A glycine at the start of a helix leaves a patch of bare backbone on the target, a BlaI/MecI/CopY family transcriptional regulator from a Clostridiaceae bacterium. Beyond it lie polar side chains and a long hydrophobic surface. The binder has 65 residues, forming two helices joined by a loop.

Target sequence: MRNACEKISGSELTVMRVLWEAGEPIPLAVLRERLAQERSWEPSTVKTLLRRLCTKGVVAQEKREVFYYMPLVSEAEYHESAAGALLDQVFGGSAAGLVASLVNGNRISDGELDELWRYLESRKGKP

Starting binder: SSPAKREVLRAALKIVGKAVDEFIEEAQEEDEDLPLTPAEKEQLEENGRKIYSIMIRLVIEKLKQ

Here is the predicted structure of the unmutated complex.
């Protein structure tokens, strides 16, 4: 299965957020009802977004009395996969080269790494 | 630690941050029929911050190997 390295649009993320918050498989009617708090989408629009997400391998469809939908990846798994894919993209598969440059050319001690980590944690949530 | 090391780290952080900003900007591009709400844009920004934090963690983990 291809990881969630494919881009999820803002509208698709809105659907994913509802699915993640549900904590269980939900039918289209429930999904639409929850989406109505923020958006007024036609059923065909929601079905199209769900189809795209199924094609991307991040949503599963299951037939019960009606069709039910559920995320195939957790929110944390999505974030990890996206972060990894972006690192590969930025460094052209040579992220090791940049990392090696930081380590070998300018050696970073364990203490300096701890300081960097604490600094980044203090900036968490920066817009 | 030396000023040179701090400048290298700052440059790396800017490159990573720019990549995340572009990733979020592309996700904000939308079909003409599905404009994003302000709340959805904020959710994308939050999504970007989470991704950025994980990217930095992955870089740090690699440096410790």
């Amino acid at each position: 299965m291809r990881n969630a390295c494919e881009k999820i649009s803002g509208s698709e993320l809105t659907v994913m957020r509802v699915l993640w918050e549900a904590g269980e498989p939900i039918p289209l009617a429930v999904l639409r009802e929850r989406l109505a708090q923020e958006r007024s989408w036609e059923p065909s629009t929601v079905k199209t977004l769900l189809r795209r997400l199924c094609t991307k391998g991040v949503v599963a469809q299951e037939k019960r009395e009606v069709f039910y939908y559920m995320p195939l990846v957790s929110e944390a798994e999505y974030h990890e996969s996206a972060a990894g894919a972006l690192l590969d993209q930025v460094f052209g598969g040579s992220a090791a080269g940049l990392v090696a440059s930081l380590v070998n050319g300018n050696r970073i001690s364990d203490g300096e790494l701890d300081e960097l980590w604490r600094y980044l944690e203090s900036r968490k949530g920066k817009p | 630690s030396s000023p040179a090391k701090r400048e290298v780290l700052r440059a790396a952080l800017k490159i990573v941050g720019k990549a995340v900003d572009e990733f979020i900007e592309e996700a904000q591009e939308e079909d003409e029929d599905l404009p994003l709400t302000p709340a959805e844009k904020e959710q994308l920004e939050e999504n970007g911050r989470k991704i950025y934090s994980i990217m930095i963690r992955l870089v740090i983990e690699k440096l410790k190997q």

All structures and outcomes here are computed predictions, untested by experiment. Each step mutates the incumbent, the best binder so far.

## Step 1: Pro35 and Ile56

Pro35 to Ala with Ile56 to Val is predicted to be harmless, and the incumbent stays. Loop residue 35 keeps its hydrogen bond to target Arg39, which uses the binder's backbone. In the second helix, the shorter Val56 loses target Leu120 at no evident cost.

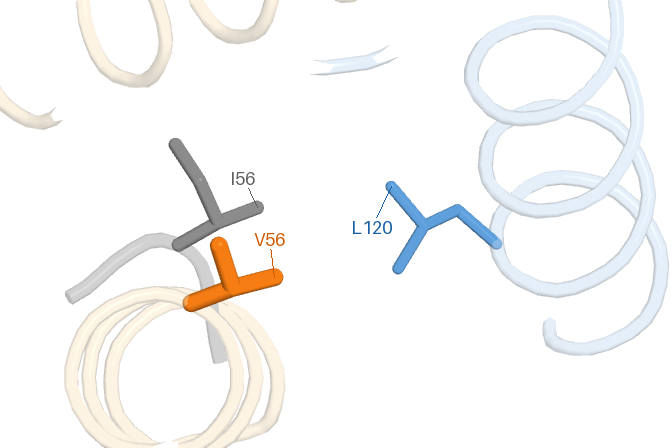
Ile56 to Val near target Leu120, with the old side chain gray, the new orange and the target blue. Here and below, any dashes link polar atoms that lie close in one sampled model; a bond that most other predictions lack is treated as absent in the text.

## Step 2: Ile15 and Lys62

With Ile15 to Leu and Lys62 to Phe, predicted affinity is higher, and both are kept. In the first helix, Ile15 only grazes target Val90, whereas Leu15 rests against target Ala95. Neither residue at 62 makes a lasting contact, but binder Val59 gains target Phe91. Better hydrophobic fit may be responsible.

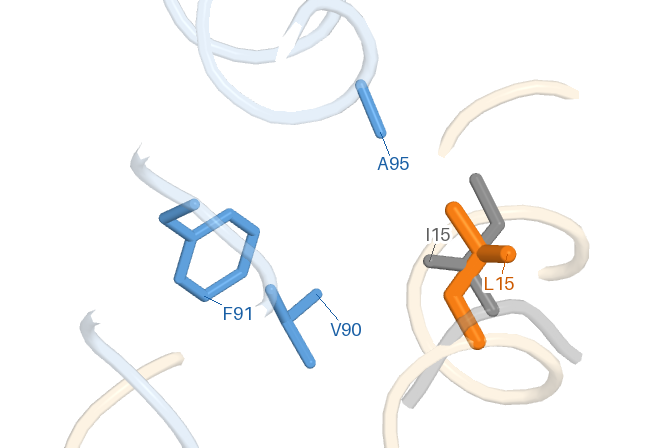
Ile15 to Leu, with target Val90, Phe91 and Ala95.

## Step 3: Leu36 and Leu44

Leu36 to Ile with Leu44 to Lys ranks far worse. Both leucines, from the loop and second helix, cover target Gly10, and neither replacement does. Glycine lets a partner approach closely, so losing this nonpolar cover probably matters.

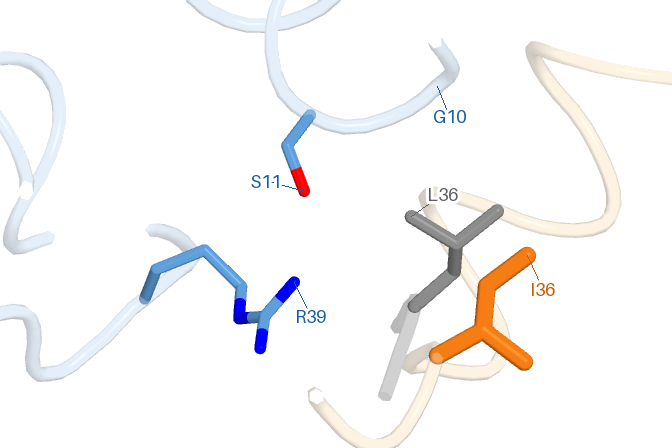
Leu36 to Ile, with target Gly10, Ser11 and Arg39.

## Step 4: Lys5 and Met55

Lys5 to Arg with Met55 to Leu is expected to reduce affinity. Arg5 retains the salt bridge to target Glu112 but exchanges target Leu102 for Ile108. Leu55 meets target Ala83, Leu86 and Leu87, as methionine does, while binder Val59 loses that last leucine. These modest changes leave the cause unclear.

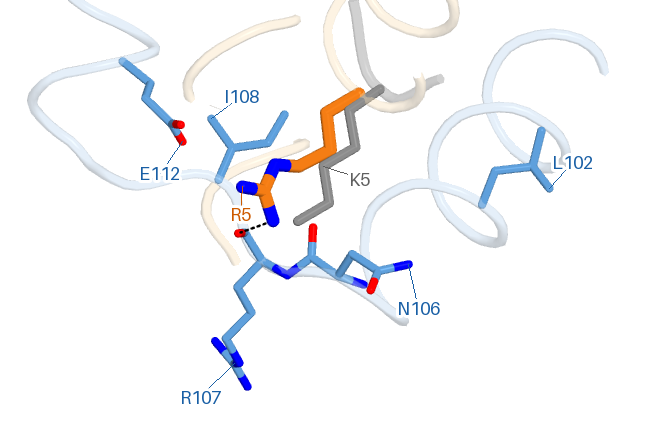
Lys5 to Arg, with target Leu102, Asn106, Arg107, Ile108 and Glu112.

## Step 5: Val16, Asp31, Ile54 and Leu58

Val16 to Ile, Asp31 to Glu, Ile54 to Val and Leu58 to Arg together rank better and enter the incumbent. The larger Ile16 settles against target Leu87 and Phe91. Arg58 keeps contact with target Leu87 and adds a hydrogen bond to the backbone of target Glu80, exploiting its greasy stem and polar tip. These gains may outweigh the losses: Val54 gives up target His79, and Glu31 here lacks the aspartate's bonds to target Ser9 and Arg52.

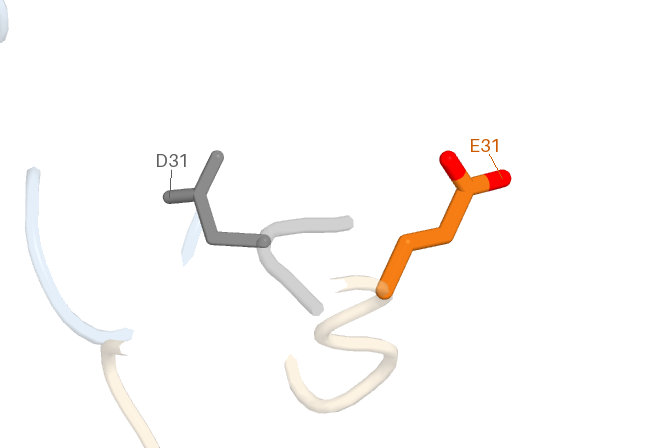
Asp31 to Glu, with the old binder overlaid on the new pose and no target residue near enough to draw.

## Step 6: Val8 and Ala27

Predicted binding is stronger after Val8 to Ala and Ala27 to Gln, and both carry forward. Ala8 touches target Leu98 as well as Leu102. Gln27 preserves the backbone-to-backbone bond with target Gly10 and adds hydrogen bonds to target Tyr78 and the backbone of target Ile8. An amide both donates and accepts, which plausibly suits this polar niche.

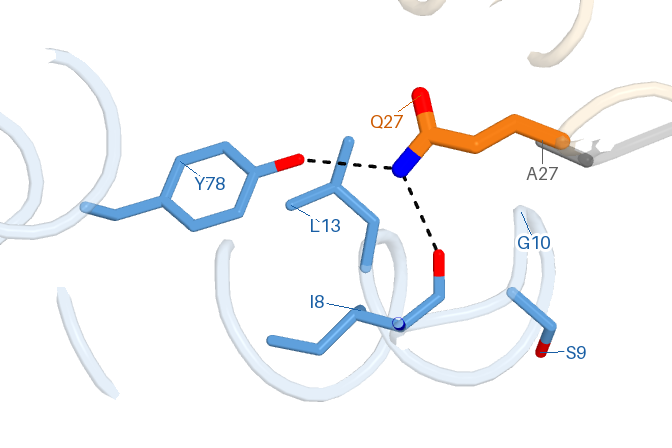
Ala27 to Gln, with target Ile8, Ser9, Gly10 and Tyr78.

## Step 7: Leu15 and Lys50

Leu15 to Lys with Lys50 to Gly lowers predicted affinity. Lys15 trades target Ala95 for Val90, bringing charge to a nonpolar patch. Gly50 forfeits the salt bridge to target Glu75 and most contact with target His79, and may also loosen the second helix.

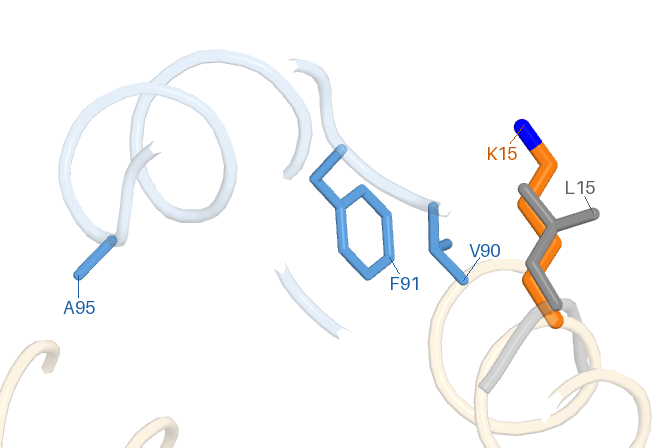
Leu15 to Lys, with target Val90, Phe91 and Ala95.

## Step 8: Asn47 and Lys50

Asn47 to Val, paired with Lys50 to Gly, ranks worse. Asn47 hydrogen-bonds to target Tyr78 and His79; valine cannot, and leans on target Arg17 instead. Gly50 again loses target Glu75, so the two costs cannot be separated.

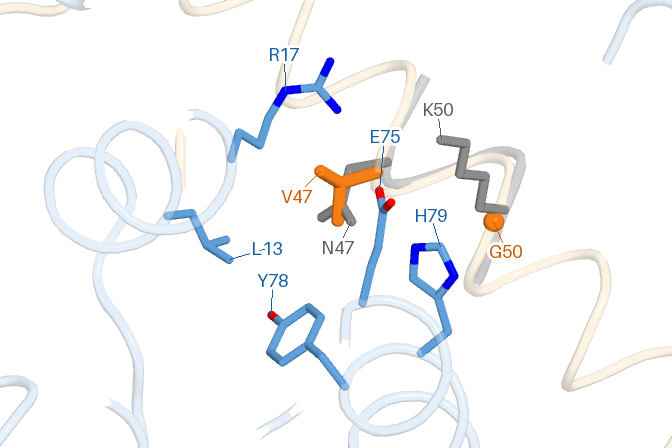
Asn47 to Val and Lys50 to Gly, with target Arg17, Glu75, Tyr78 and His79.

## Step 9: Lys5, Phe23, Lys50 and Ile56

Lys5 to Asn, Phe23 to Arg, Lys50 to Ser and Ile56 to Leu are jointly predicted to be harmful. The pose shifts, salt bridges to target Glu112 and Glu75 disappear, and Leu56 only brushes target Leu120. Arg23 retains the phenylalanine's partners, target Glu6 and Leu86, and bonds to the former's backbone, apparently too little compensation.

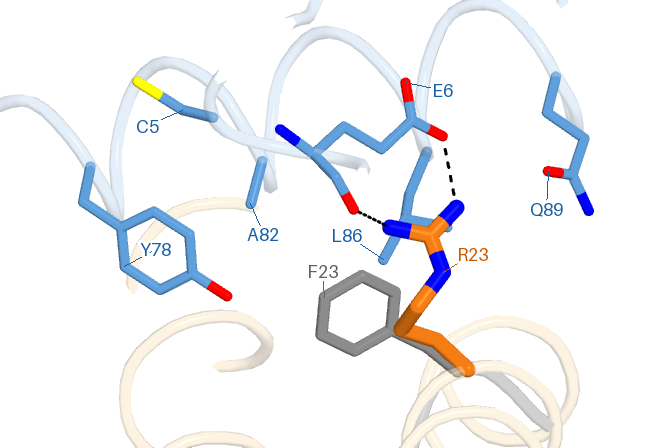
Phe23 to Arg, with target Glu6, Tyr78, Ala82 and Leu86.

## Step 10: Glu31 and Gln65

Predicted binding is weaker with Glu31 to Gln and Gln65 to Asn. In the current incumbent, Glu31 does pair with target Arg52, and neutral glutamine loses that salt bridge. At the binder's tail, Asn65 loses a backbone hydrogen bond to target Arg107. Either loss could contribute.

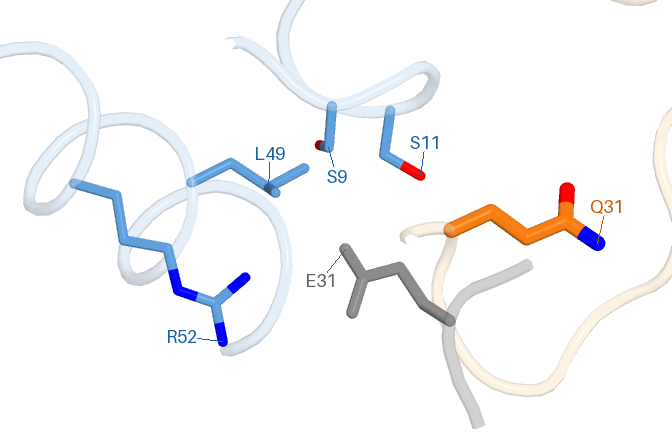
Glu31 to Gln, with target Ser9, Ser11, Leu49 and Arg52.

## Step 11: Lys5 and Gln27

Lys5 to Glu with Gln27 to Ala ranks below the incumbent. Glu5 finds a hydrogen bond to target Asn106 but, being acidic, cannot form a salt bridge with target Glu112. Ala27 keeps the backbone bond to target Gly10 while surrendering those to target Ile8 and Tyr78.

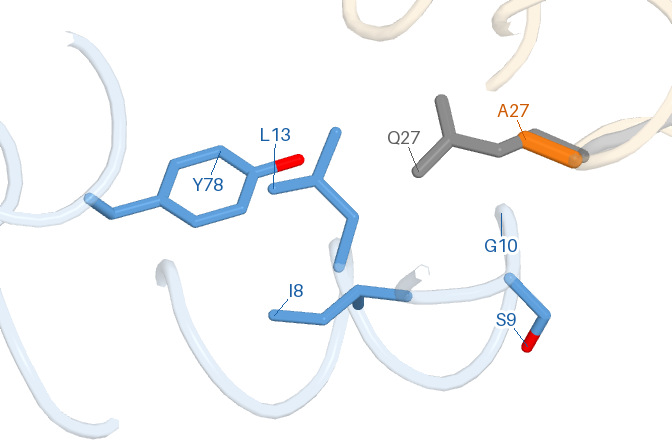
Gln27 to Ala, with target Ile8, Ser9, Gly10 and Tyr78.

## Step 12: Ser1, Gln27, Ala39 and Arg57

Combining Ser1 to Gly, Gln27 to Leu, Ala39 to Tyr and Arg57 to Glu is expected to reduce affinity. Leu27 lies against target Ser9 and Gly10 without hydrogen bonding, and Glu57 breaks the salt bridge to target Glu80. These losses seem to outweigh Tyr39 reaching target Glu38. Gly1 merely moves a backbone bond from target Glu112 to Glu115.

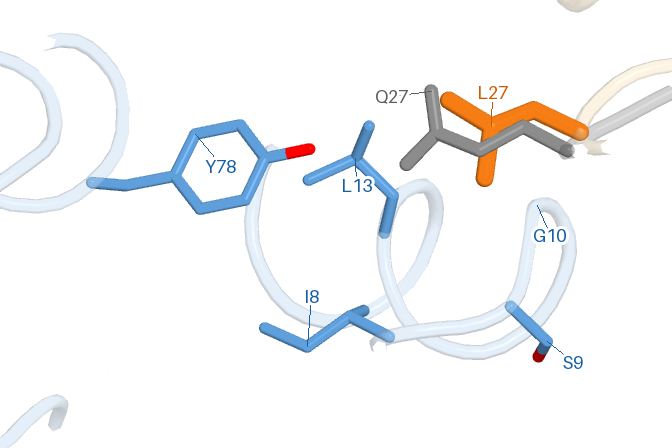
Gln27 to Leu, with target Ile8, Ser9, Gly10 and Tyr78.

## Step 13: Ala39 and Lys64

Ala39 to Lys with Lys64 to Asn ranks about the same and is not adopted. Lys39 gains a salt bridge to target Glu38, while Asn64 leaves target Leu113 for Arg107 and Ile108. The changes may cancel, or the new ion pair may be too exposed to matter.

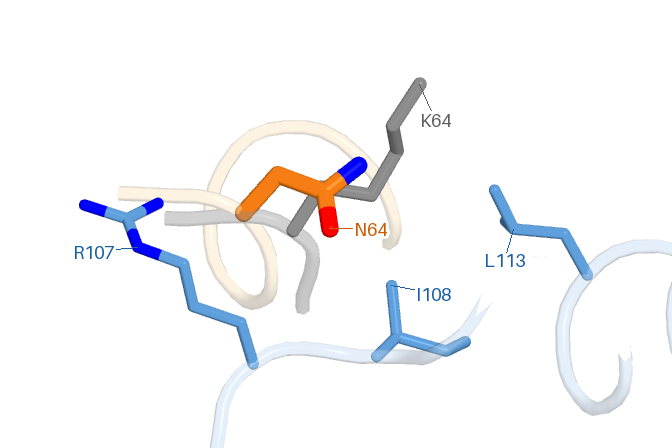
Lys64 to Asn, with target Arg107, Ile108 and Leu113.

## Step 14: Gln27 and Ala39

Predicted affinity is lower for Gln27 to Arg with Ala39 to Val. Val39 adds contact with target Glu38. Arg27 maintains the bonds to the backbone of target Ile8 and Gly10 but misses target Tyr78, as alanine and leucine do, suggesting that this bond is valuable.

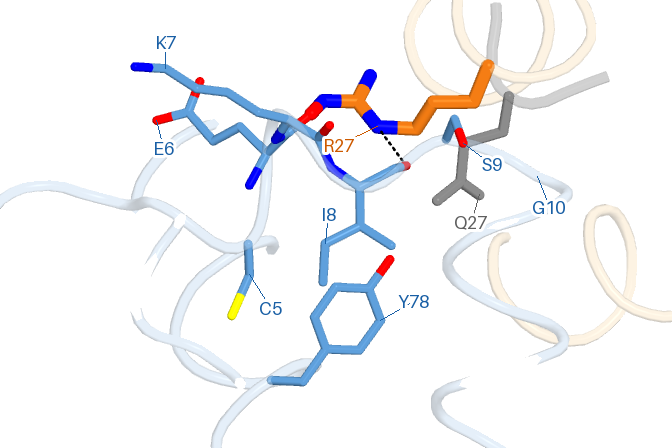
Gln27 to Arg, with target Ile8, Ser9, Gly10 and Tyr78.

## Step 15: Asn47 and Lys64

Asn47 to Ile with Lys64 to Phe is predicted to be harmful. Ile47 touches target Leu13 and Arg17 but drops the bonds to target Tyr78 and His79, and Phe64 loses target Leu113. As with Val47, binder Gln27 also loses target Ile8, hinting that the two amides support one network.

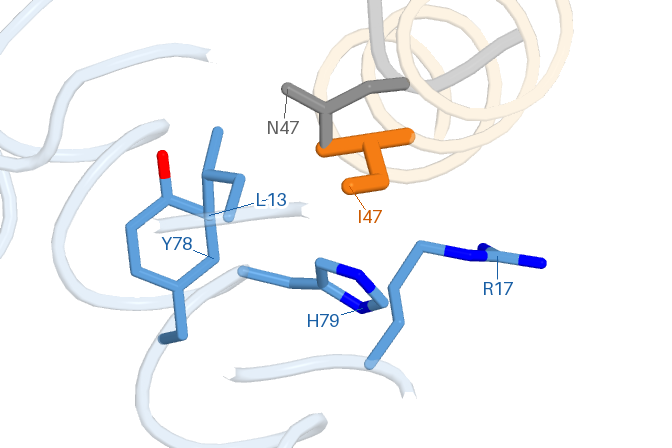
Asn47 to Ile, with target Leu13, Arg17, Tyr78 and His79.

## Step 16: Arg6, Glu31, Met55 and Ile56

Arg6 to Met, Glu31 to Asp, Met55 to Tyr and Ile56 to Val together rank far worse. Asp31 still pairs with target Arg52, Val56 still meets target Leu120, and Met6 lies against target Glu112 and Glu115. Tyr55 keeps target Leu86 and Leu87 but loses Ala83. Its rigid ring may fit poorly, though the contacts hardly explain so large a drop.

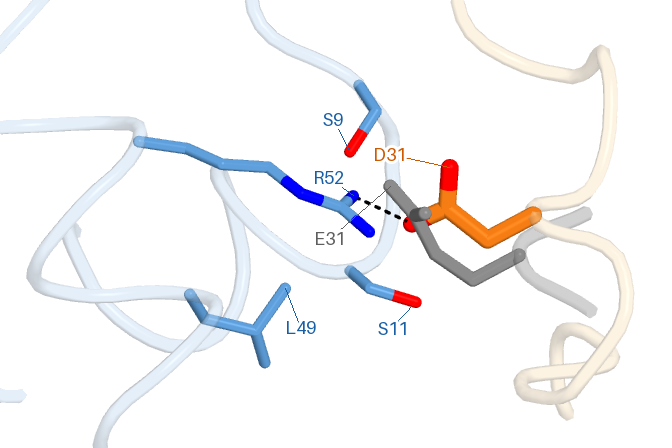
Glu31 to Asp, with target Ser9, Ser11, Leu49 and Arg52.

## What the target asks of a binder

The best design comes from step 6. It ranks far better than the start, and its interface is predicted with confidence.

Final binder: SSPAKREALRAALKLIGKAVDEFIEEQQEEEEDLPLTPAEKEQLEENGRKIYSVMIRRVIEFLKQ

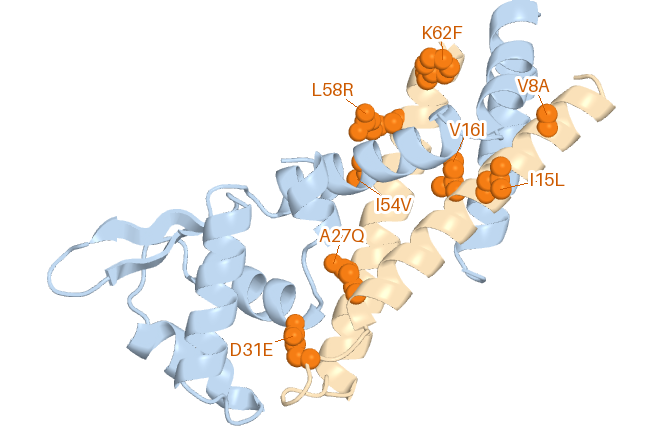
The final complex, with the target pale blue, the binder pale orange and side chains changed from the start as orange spheres.

Because mutations always come in groups, individual preferences remain inferences. The predictions favor leucines at binder positions 36 and 44 over target Gly10, and amides, Gln27 and Asn47, bonding to target Tyr78 and its surroundings. Along the hydrophobic surface they favor small Ala8 by target Leu98 and Leu102, Leu15 by target Ala95, and flexible Met55 by target Ala83, Leu86 and Leu87, supported by Ile16, Arg58 and Phe62.

Complementary charges complete the pattern: binder Lys5, Glu31, Lys50 and Arg57 pair with target Glu112, Arg52, Glu75 and Glu80, respectively. The predictions argue against uncovering the target's glycine, swapping either amide for a hydrophobic side chain, removing or reversing those charges, and placing a bulky ring at binder position 55.